User: The target is thioredoxin from Neorickettsia.

Target sequence: MDLITELKPTDRIALEDDQLSIVEFYLPTCKACNNFASTYEELAQENQEVKFYKMNVTSSKGESPSQTWKVRAVPTVAVFAGSVSPDNELARILGNKPKETIQRLLEEYKPS

Starting nanobody, numbered sequentially like the target: EVQLVESGGGLVQAGGSLRLSCVASGIDLILSSNAWYRQPPGNERDWVATIYKTRTKYADSVKGRFTVSRDNAKNTLYLQMNSLEPEDTATYYCWDYEEEIWGQGTLVTVSS

Here is the predicted structure of the unmutated complex.
């Protein structure tokens, strides 16, 4: 079962206001992103009440996903409650961080 | 060397106010998510508030009484604590998600 959903950079997701979601911004050729993949999968398995997404930020003709989503480094994870859109980001963590660090951020934003 | 140094703790009467500071060196706070946590005597460390860019979130127990802010020119995180209650007695710590570090803590004691 696929717990992590790939988003296109142009996708905007409307969810219930109290639905927490997290997006990993990545590049396919990024070694740190590849090394982070198992951590992100474990987090998804352990937090099934949270919606997990990932987004390839590779630039293409006429599109700059990294500018749209303000991604300065990969991997980057960002949390959202309700709508998943560039102007609704609540917080983020840059770099390949330990599972505990990401889990700490999720706990801060989970509904009580 | 990367450091976070809290200050501003002390003894205060219930209903009073204090402003805590967390000065960062070796890192730039504006690039990170930063949080305040507190550890009441004999208890676990509890989340208080998080700031990322202009977005803030508060634990229910402090909402409306505490305000987190950041002065980017001074590279300093603040916690303004108003309407203090004895239950707010704790050692207060700042946390940086980018470097994954804590400060040394500053003790706040609220007396009846």
């Amino acid at each position: 079962m696929d717990l992590i959903t790939e988003l296109k950079p142009t996708d905007r997701i409307a969810l219930e206001d109290d639905q927490l979601s997290i997006v990993e911004f990545y590049l396919p050729t990024c070694k740190a992103c590849n090394n982070f993949a198992s951590t992100y999968e474990e987090l998804a398995q352990e937090n099934q009440e949270v919606k997990f997404y990932k987004m390839n930020v590779t630039s293409s003709k006429g599109e700059s996903p990294s500018q749209t989503w303000k991604v300065r480094a990969v991997p980057t994870v960002a949390v959202f409650a309700g709508s998943v859109s560039p102007d609704n980001e609540l917080a983020r963590i840059l770099g390949n961080k330990p599972k505990e660090t990401i889990q700490r951020l999720l706990e801060e934003y989970k509904p009580s | 060397e990367v450091q976070l140094v809290e200050s501003g703790g002390g003894l205060v009467q219930a209903g009073g106010s204090l402003r805590l500071s967390c000065v960062a060196s070796g890192i730039d706070l504006i690039l990170s998510s930063n949080a305040w946590y507190r550890q009441p005597p004999g208890n676990e460390r509890d989340w208080v508030a998080t700031i990322y860019k202009t977005r803030t979130k508060y634990a229910d127990s402090v909402k409306g009484r505490f305000t987190v802010s950041r002065d980017n020119a001074k590279n300093t995180l603040y916690l303004q604590m108003n309407s203090l209650e004895p239950e707010d007695t704790a050692t207060y710590y700042c946390w940086d998600y980018e470097e994954e570090i804590w400060g040394q803590g500053t003790l706040v004691t609220v007396s009846s």

The structures and outcomes discussed here are a model's predictions, plausible but never checked by measurement.

For the first step, true or false: swapping the binder's Y to I at position 52, K to V at 57 and E to D at 100 would favor binding.

Advisor: False; predicted binding is far weaker, so the starting design remains the baseline. There, CDR2's Y52 rests against target A91 and R92 and hydrogen-bonds to R92, while K57 bonds to the backbone of target E108 and Y109. CDR3's E100 lies against target K97, P98 and T101, bonding to T101. The variant has no reliable placement, and no single swap can be blamed.

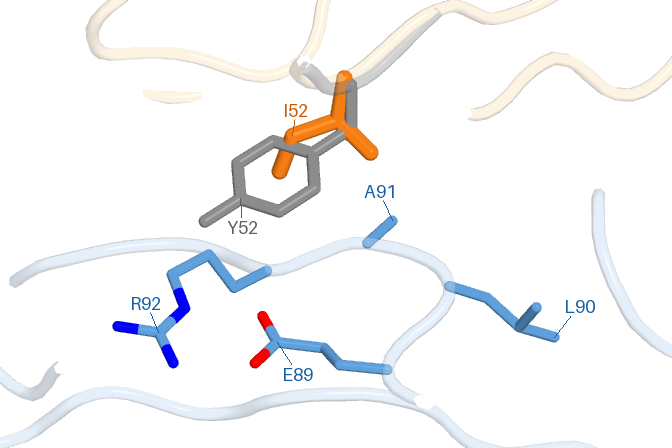
Y to I at 52, overlaid on the baseline pose near target E89 to R92, with the old side chain gray, the new orange and the target's residues blue. These views use one predicted model apiece and draw its polar contacts as dashes; only those that persist from model to model count as bonds in the text.

User: Is binding preserved with S to N at position 33, Y to V at 52 and Y to G at 97?

Advisor: No, it's predicted to fall sharply, with no dependable pose. CDR1's S33 bonds to the target's R92 backbone. CDR3's Y97 nestles among target I93, T101, R104, L105 and E108, bonding to E108 and the L105 backbone. Glycine would leave that space empty, though the other swaps may contribute.

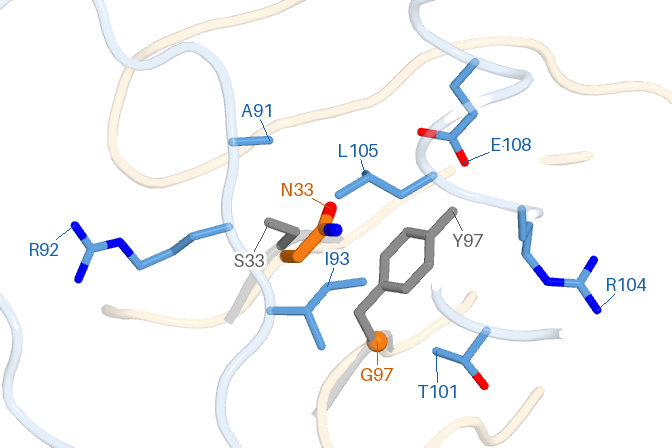
Y to G at 97 and S to N at 33, overlaid on the baseline pose near target R92, I93, L105 and E108.

User: Will R to K at position 55 let the binder engage the target more strongly?

Advisor: Yes, more strongly in the model, and this becomes the baseline. CDR2's R55 bonds to the target's D87 backbone and touches N88; lysine bonds to the E89 backbone instead. Binder T50 also gains contact with target Y109, and binder E98 with target L94. The shorter side chain keeps its positive charge beside this acidic loop and may let the binder settle better.

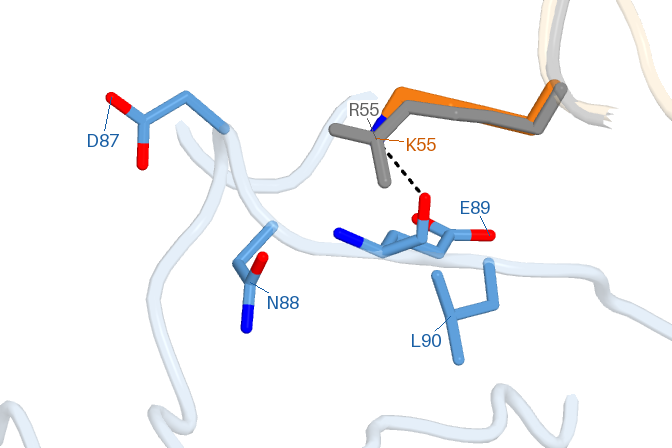
R to K at 55 beside target D87, N88, E89 and L90.

User: What would you expect from S to A at position 33?

Advisor: Expect stronger binding, probably, so alanine is carried forward. It gives up serine's bond to the target's R92 backbone. Binder Y52 also loses its bond to R92, and binder L31 its contact with target R72, while binder K57 gains a bond to the target's K110 backbone. These mostly lost contacts don't explain the gain, but the hydroxyl at 33 appears dispensable.

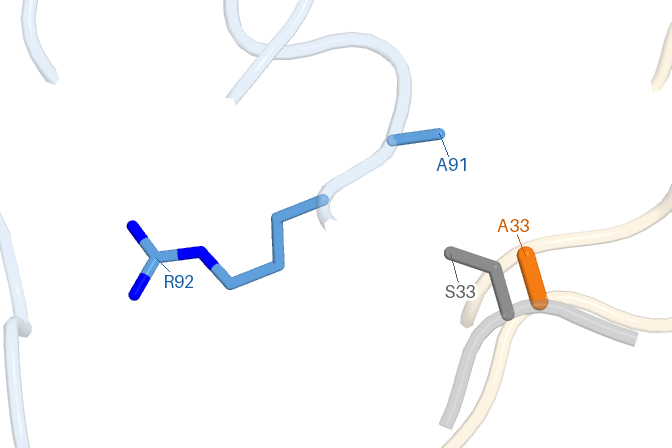
S to A at 33 beside target A91 and R92.

User: Classify the effect of K to W at position 55 on affinity: enhancing, neutral or detrimental?

Advisor: Strongly detrimental, by prediction, and the binder no longer docks convincingly. Tryptophan replaces the flexible, positive side chain that reaches the target's E89 backbone. A bulky neutral ring probably suits this acidic loop less than either lysine or arginine.

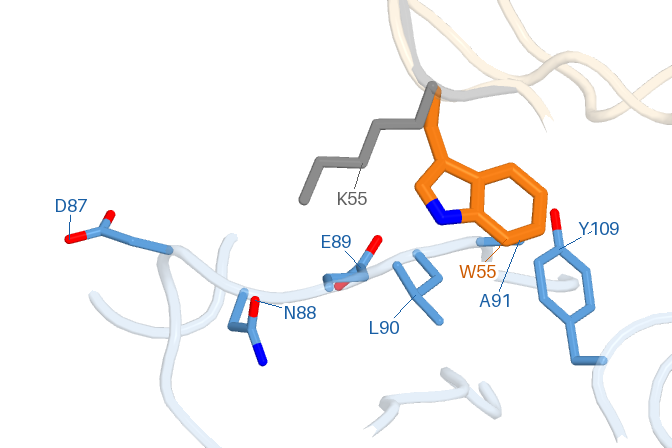
K to W at 55, overlaid on the baseline pose near target D87 to A91 and Y109.

User: True or false: L to Y at position 31 would favor binding.

Advisor: False; predicted binding is about the same, and the baseline keeps leucine. Neither side chain makes lasting contact with the target from this CDR1 position, which probably explains why the larger ring is tolerated without helping.

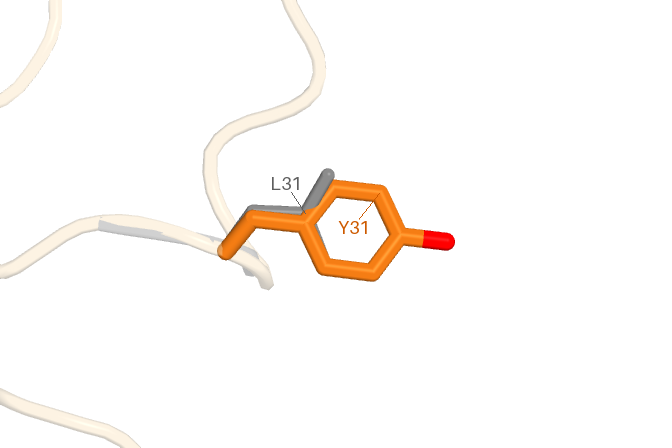
L to Y at 31, with no target residue near enough to show.

User: Is binding preserved with K to L at position 53?

Advisor: No, it's greatly reduced in the model, and the pose becomes uncertain. K53 has no stable target contact in the baseline, so contacts don't explain this. Leucine might disturb the shape of CDR2, but that is conjecture.

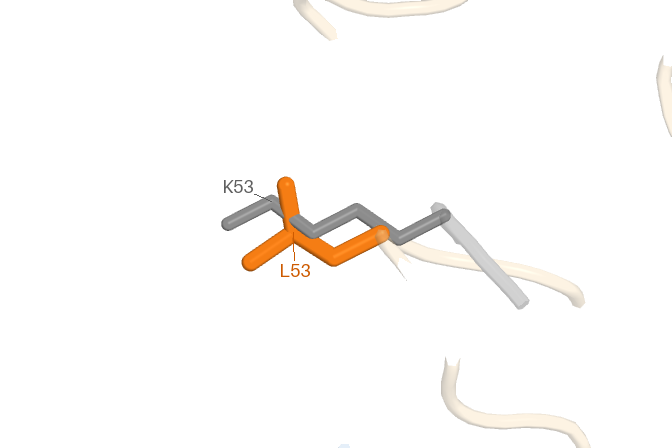
K to L at 53, with no target residue near enough to show.

User: Will Y to V at position 52, on its own, let the binder engage more strongly?

Advisor: No, far less strongly, the model predicts, and it finds no trustworthy pose. Y52 lies along A91 and R92 in a target strand. Short, branched valine probably cannot cover that surface as the ring does. This swap alone could account for the second step's loss.

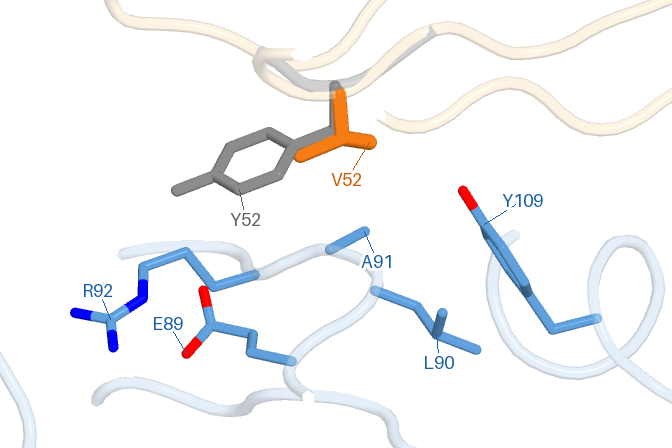
Y to V at 52, overlaid on the baseline pose near target E89 to R92 and Y109.

User: What would you expect from E to D at position 100 alone?

Advisor: Expect much weaker binding, likely, with no settled pose. Binder E100 lies against target K97 and P98 and bonds to T101 in the adjoining helix. Aspartate keeps the charge but is one carbon shorter, suggesting that reach matters here.

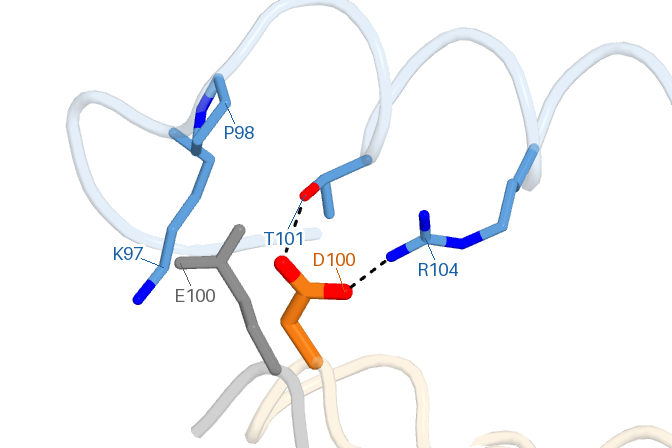
E to D at 100 near target K97, P98, T101 and R104.

User: How would you classify T to S at position 50, K to S at 57 and E to D at 100 together?

Advisor: As heavily detrimental to predicted affinity, leaving the placement unclear. Binder T50 bonds to target E108 and touches Y109, while K57 lies along Y109 and bonds to the target backbone from E108 to K110. Serines offer less surface and reach, but aspartate at 100 is damaging alone, so their share is unknown.

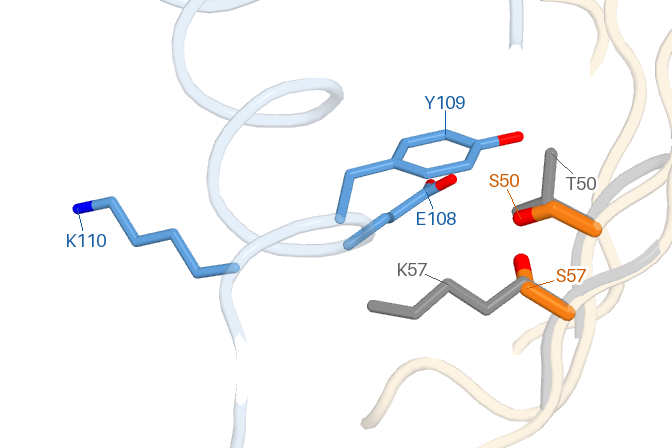
K to S at 57 and T to S at 50, overlaid on the baseline pose near target E108, Y109 and K110.

User: True or false: W to D at position 95, Y to S at 97 and E to W at 100 would favor binding.

Advisor: False; the model strongly disfavors binding and cannot place the variant reliably. These CDR3 residues all meet the target helix: W95 rests on R104, Y97 sits against L105 and its neighbors, and E100 bonds to T101. The swaps strip away rings and replace an acid with bulk, but their effects can't be separated.

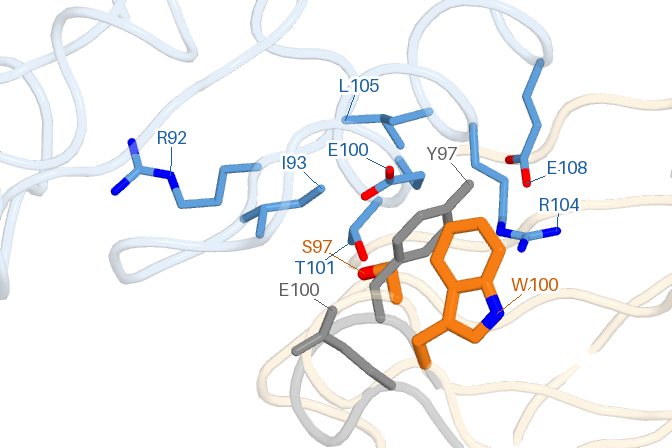
E to W at 100 and Y to S at 97, overlaid on the baseline pose near target I93, T101, R104 and E108.

User: Is binding preserved with T to K at position 50, Y to M at 52 and E to F at 100?

Advisor: No, predicted binding drops steeply, and no credible pose emerges. The swaps remove the hydroxyl that bonds to target E108, the ring against target A91 and R92, and the acid that bonds to target T101. Any of these could be responsible.

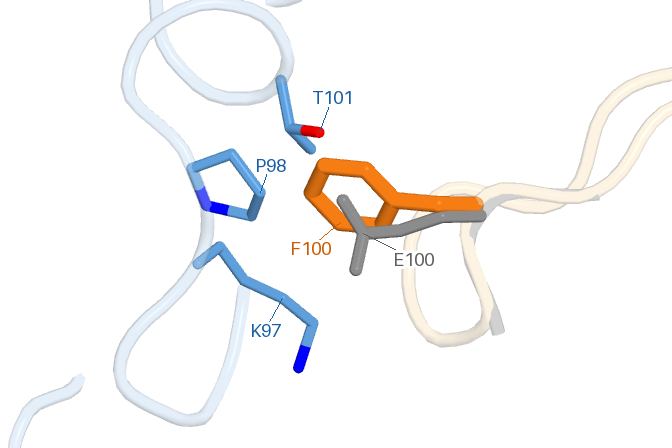
E to F at 100, overlaid on the baseline pose near target K97, P98 and T101.

User: Will A to P at position 35 let the binder engage more strongly?

Advisor: No, much less strongly, by prediction. At the end of CDR1, alanine only grazes target E108, while proline presses against it. Binder Y52 gains a bond to target E89, and binder E98 a backbone bond to target K97. However, Y52 loses contact with target R92, T50 with target Y109, and K57 its bond to that tyrosine's backbone. Proline, rigid and lacking a backbone NH, may distort the strand and shift CDR2.

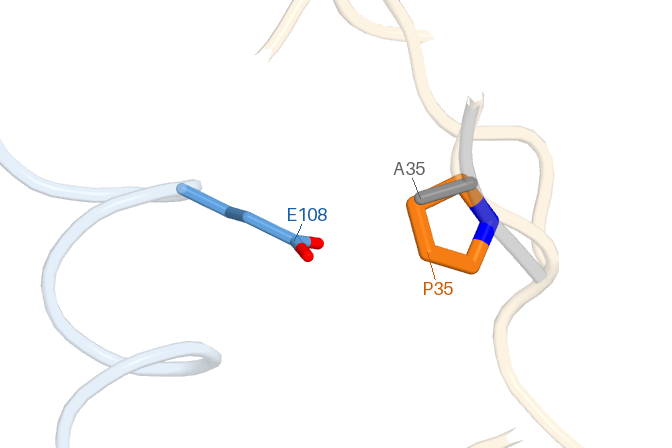
A to P at 35 beside target E108.

User: What would you expect from T to K at position 50 alone?

Advisor: Expect far weaker binding, likely, with no well-defined pose. Lysine might seem a natural partner for target E108, but threonine already bonds to it while touching Y109. The long side chain probably crowds this spot, and could by itself explain the earlier loss in combination.

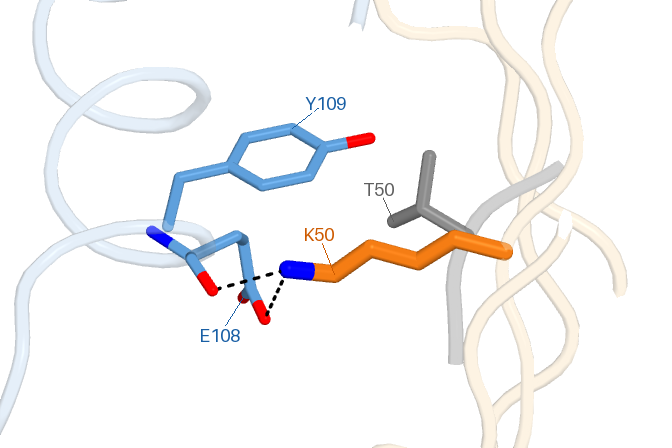
T to K at 50 beside target E108 and Y109.

User: Is Y to N at position 97 enhancing, neutral or detrimental?

Advisor: Severely detrimental in the model, which leaves the docking unresolved. Asparagine can form hydrogen bonds, but it probably cannot fill the space tyrosine occupies between target I93 and the helix bearing R104, L105 and E108.

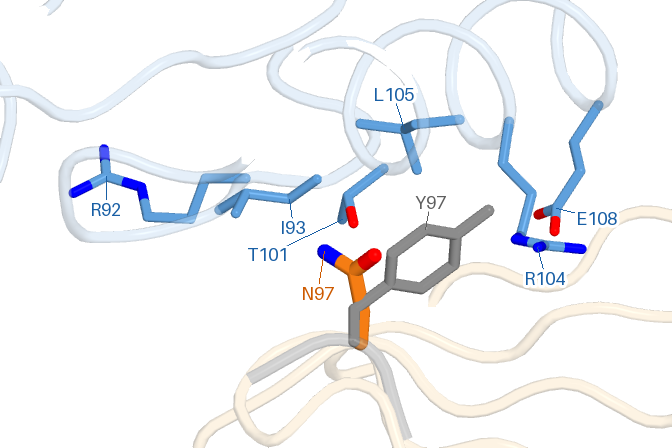
Y to N at 97, overlaid on the baseline pose near target I93, T101, R104, L105 and E108.

User: True or false: I to E at position 30, A to T at 33 and E to Q at 98 would favor binding.

Advisor: True, as predicted, and all three enter the baseline. Position 30 has no persistent target contact before or after. T33 restores the bond to the target's R92 backbone, and binder Y52 regains its bond to R92. Q98 keeps glutamate's contact and hydrogen bond with target L94, but trades a salt bridge with target K97 for a bond from its own backbone. The gain may come from a better hold along the target strand, though no swap earns the credit alone.

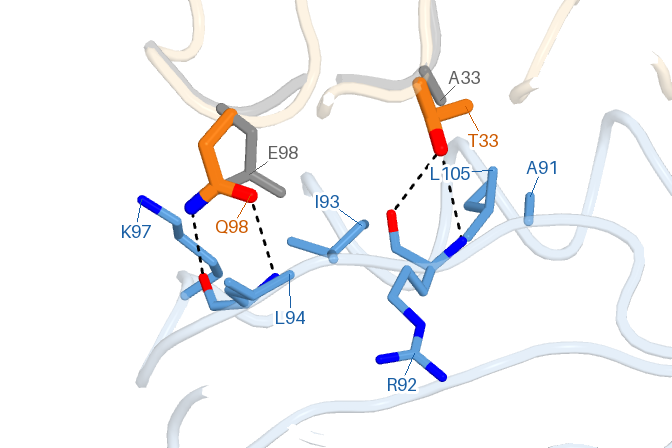
E to Q at 98 and A to T at 33 near target R92, L94 and K97.

User: Is binding preserved with Y to H at position 97?

Advisor: No, it's reduced in the model, though less than with asparagine. Histidine still touches target I93, R104, L105 and E108 and bonds to E108, which binder Y37 now also rests against. It loses tyrosine's contact with T101 and bonds to the R104 and L105 backbone. The smaller ring seems to fill the site only partly.

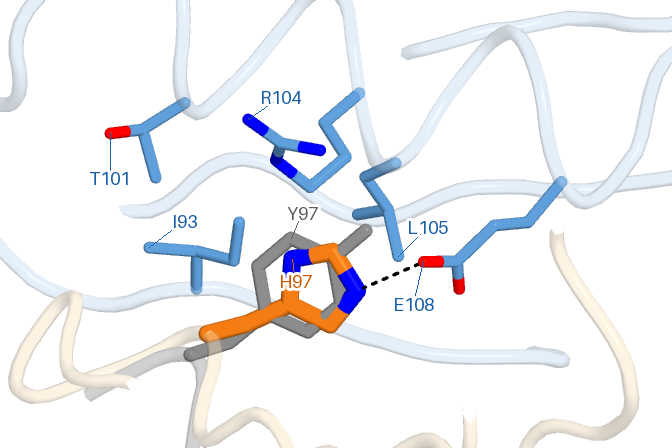
Y to H at 97 among target I93, T101, R104, L105 and E108.

User: Which design is best overall, and what does this target want?

Advisor: The best carries I to E at position 30, S to T at 33, R to K at 55 and E to Q at 98. It has a confidently modelled interface and is predicted to bind far better than the start.

Final sequence: EVQLVESGGGLVQAGGSLRLSCVASGIDLELSTNAWYRQPPGNERDWVATIYKTKTKYADSVKGRFTVSRDNAKNTLYLQMNSLEPEDTATYYCWDYQEEIWGQGTLVTVSS

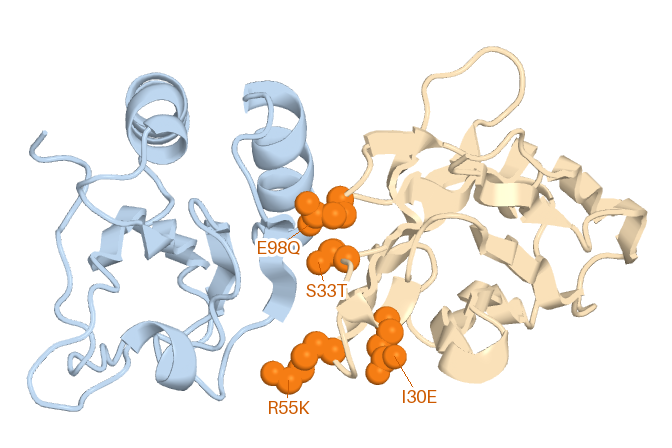
The final complex, with the target pale blue, the binder pale orange and side chains that differ from the start as orange spheres.

The predictions favor a binder that holds both the target's L90 to L94 strand and its T101 to Y109 helix. That means tyrosine at 97 between them, tyrosine at 52 along the strand, compact threonine at 50 for target E108, full-length glutamate at 100 for target T101, and lysine at 55 by the acidic loop. Alanine or threonine can serve at 33, and glutamate or glutamine at 98. Binder Y37, W47, K57, W95 and W102 also meet the helix, and D60 bonds to target S112, though none is tested alone.

The predictions disfavor smaller side chains at 52, 97 or 100, lysine at 50, tryptophan at 55, proline at 35 and leucine at 53, even though that last position makes no lasting target contact.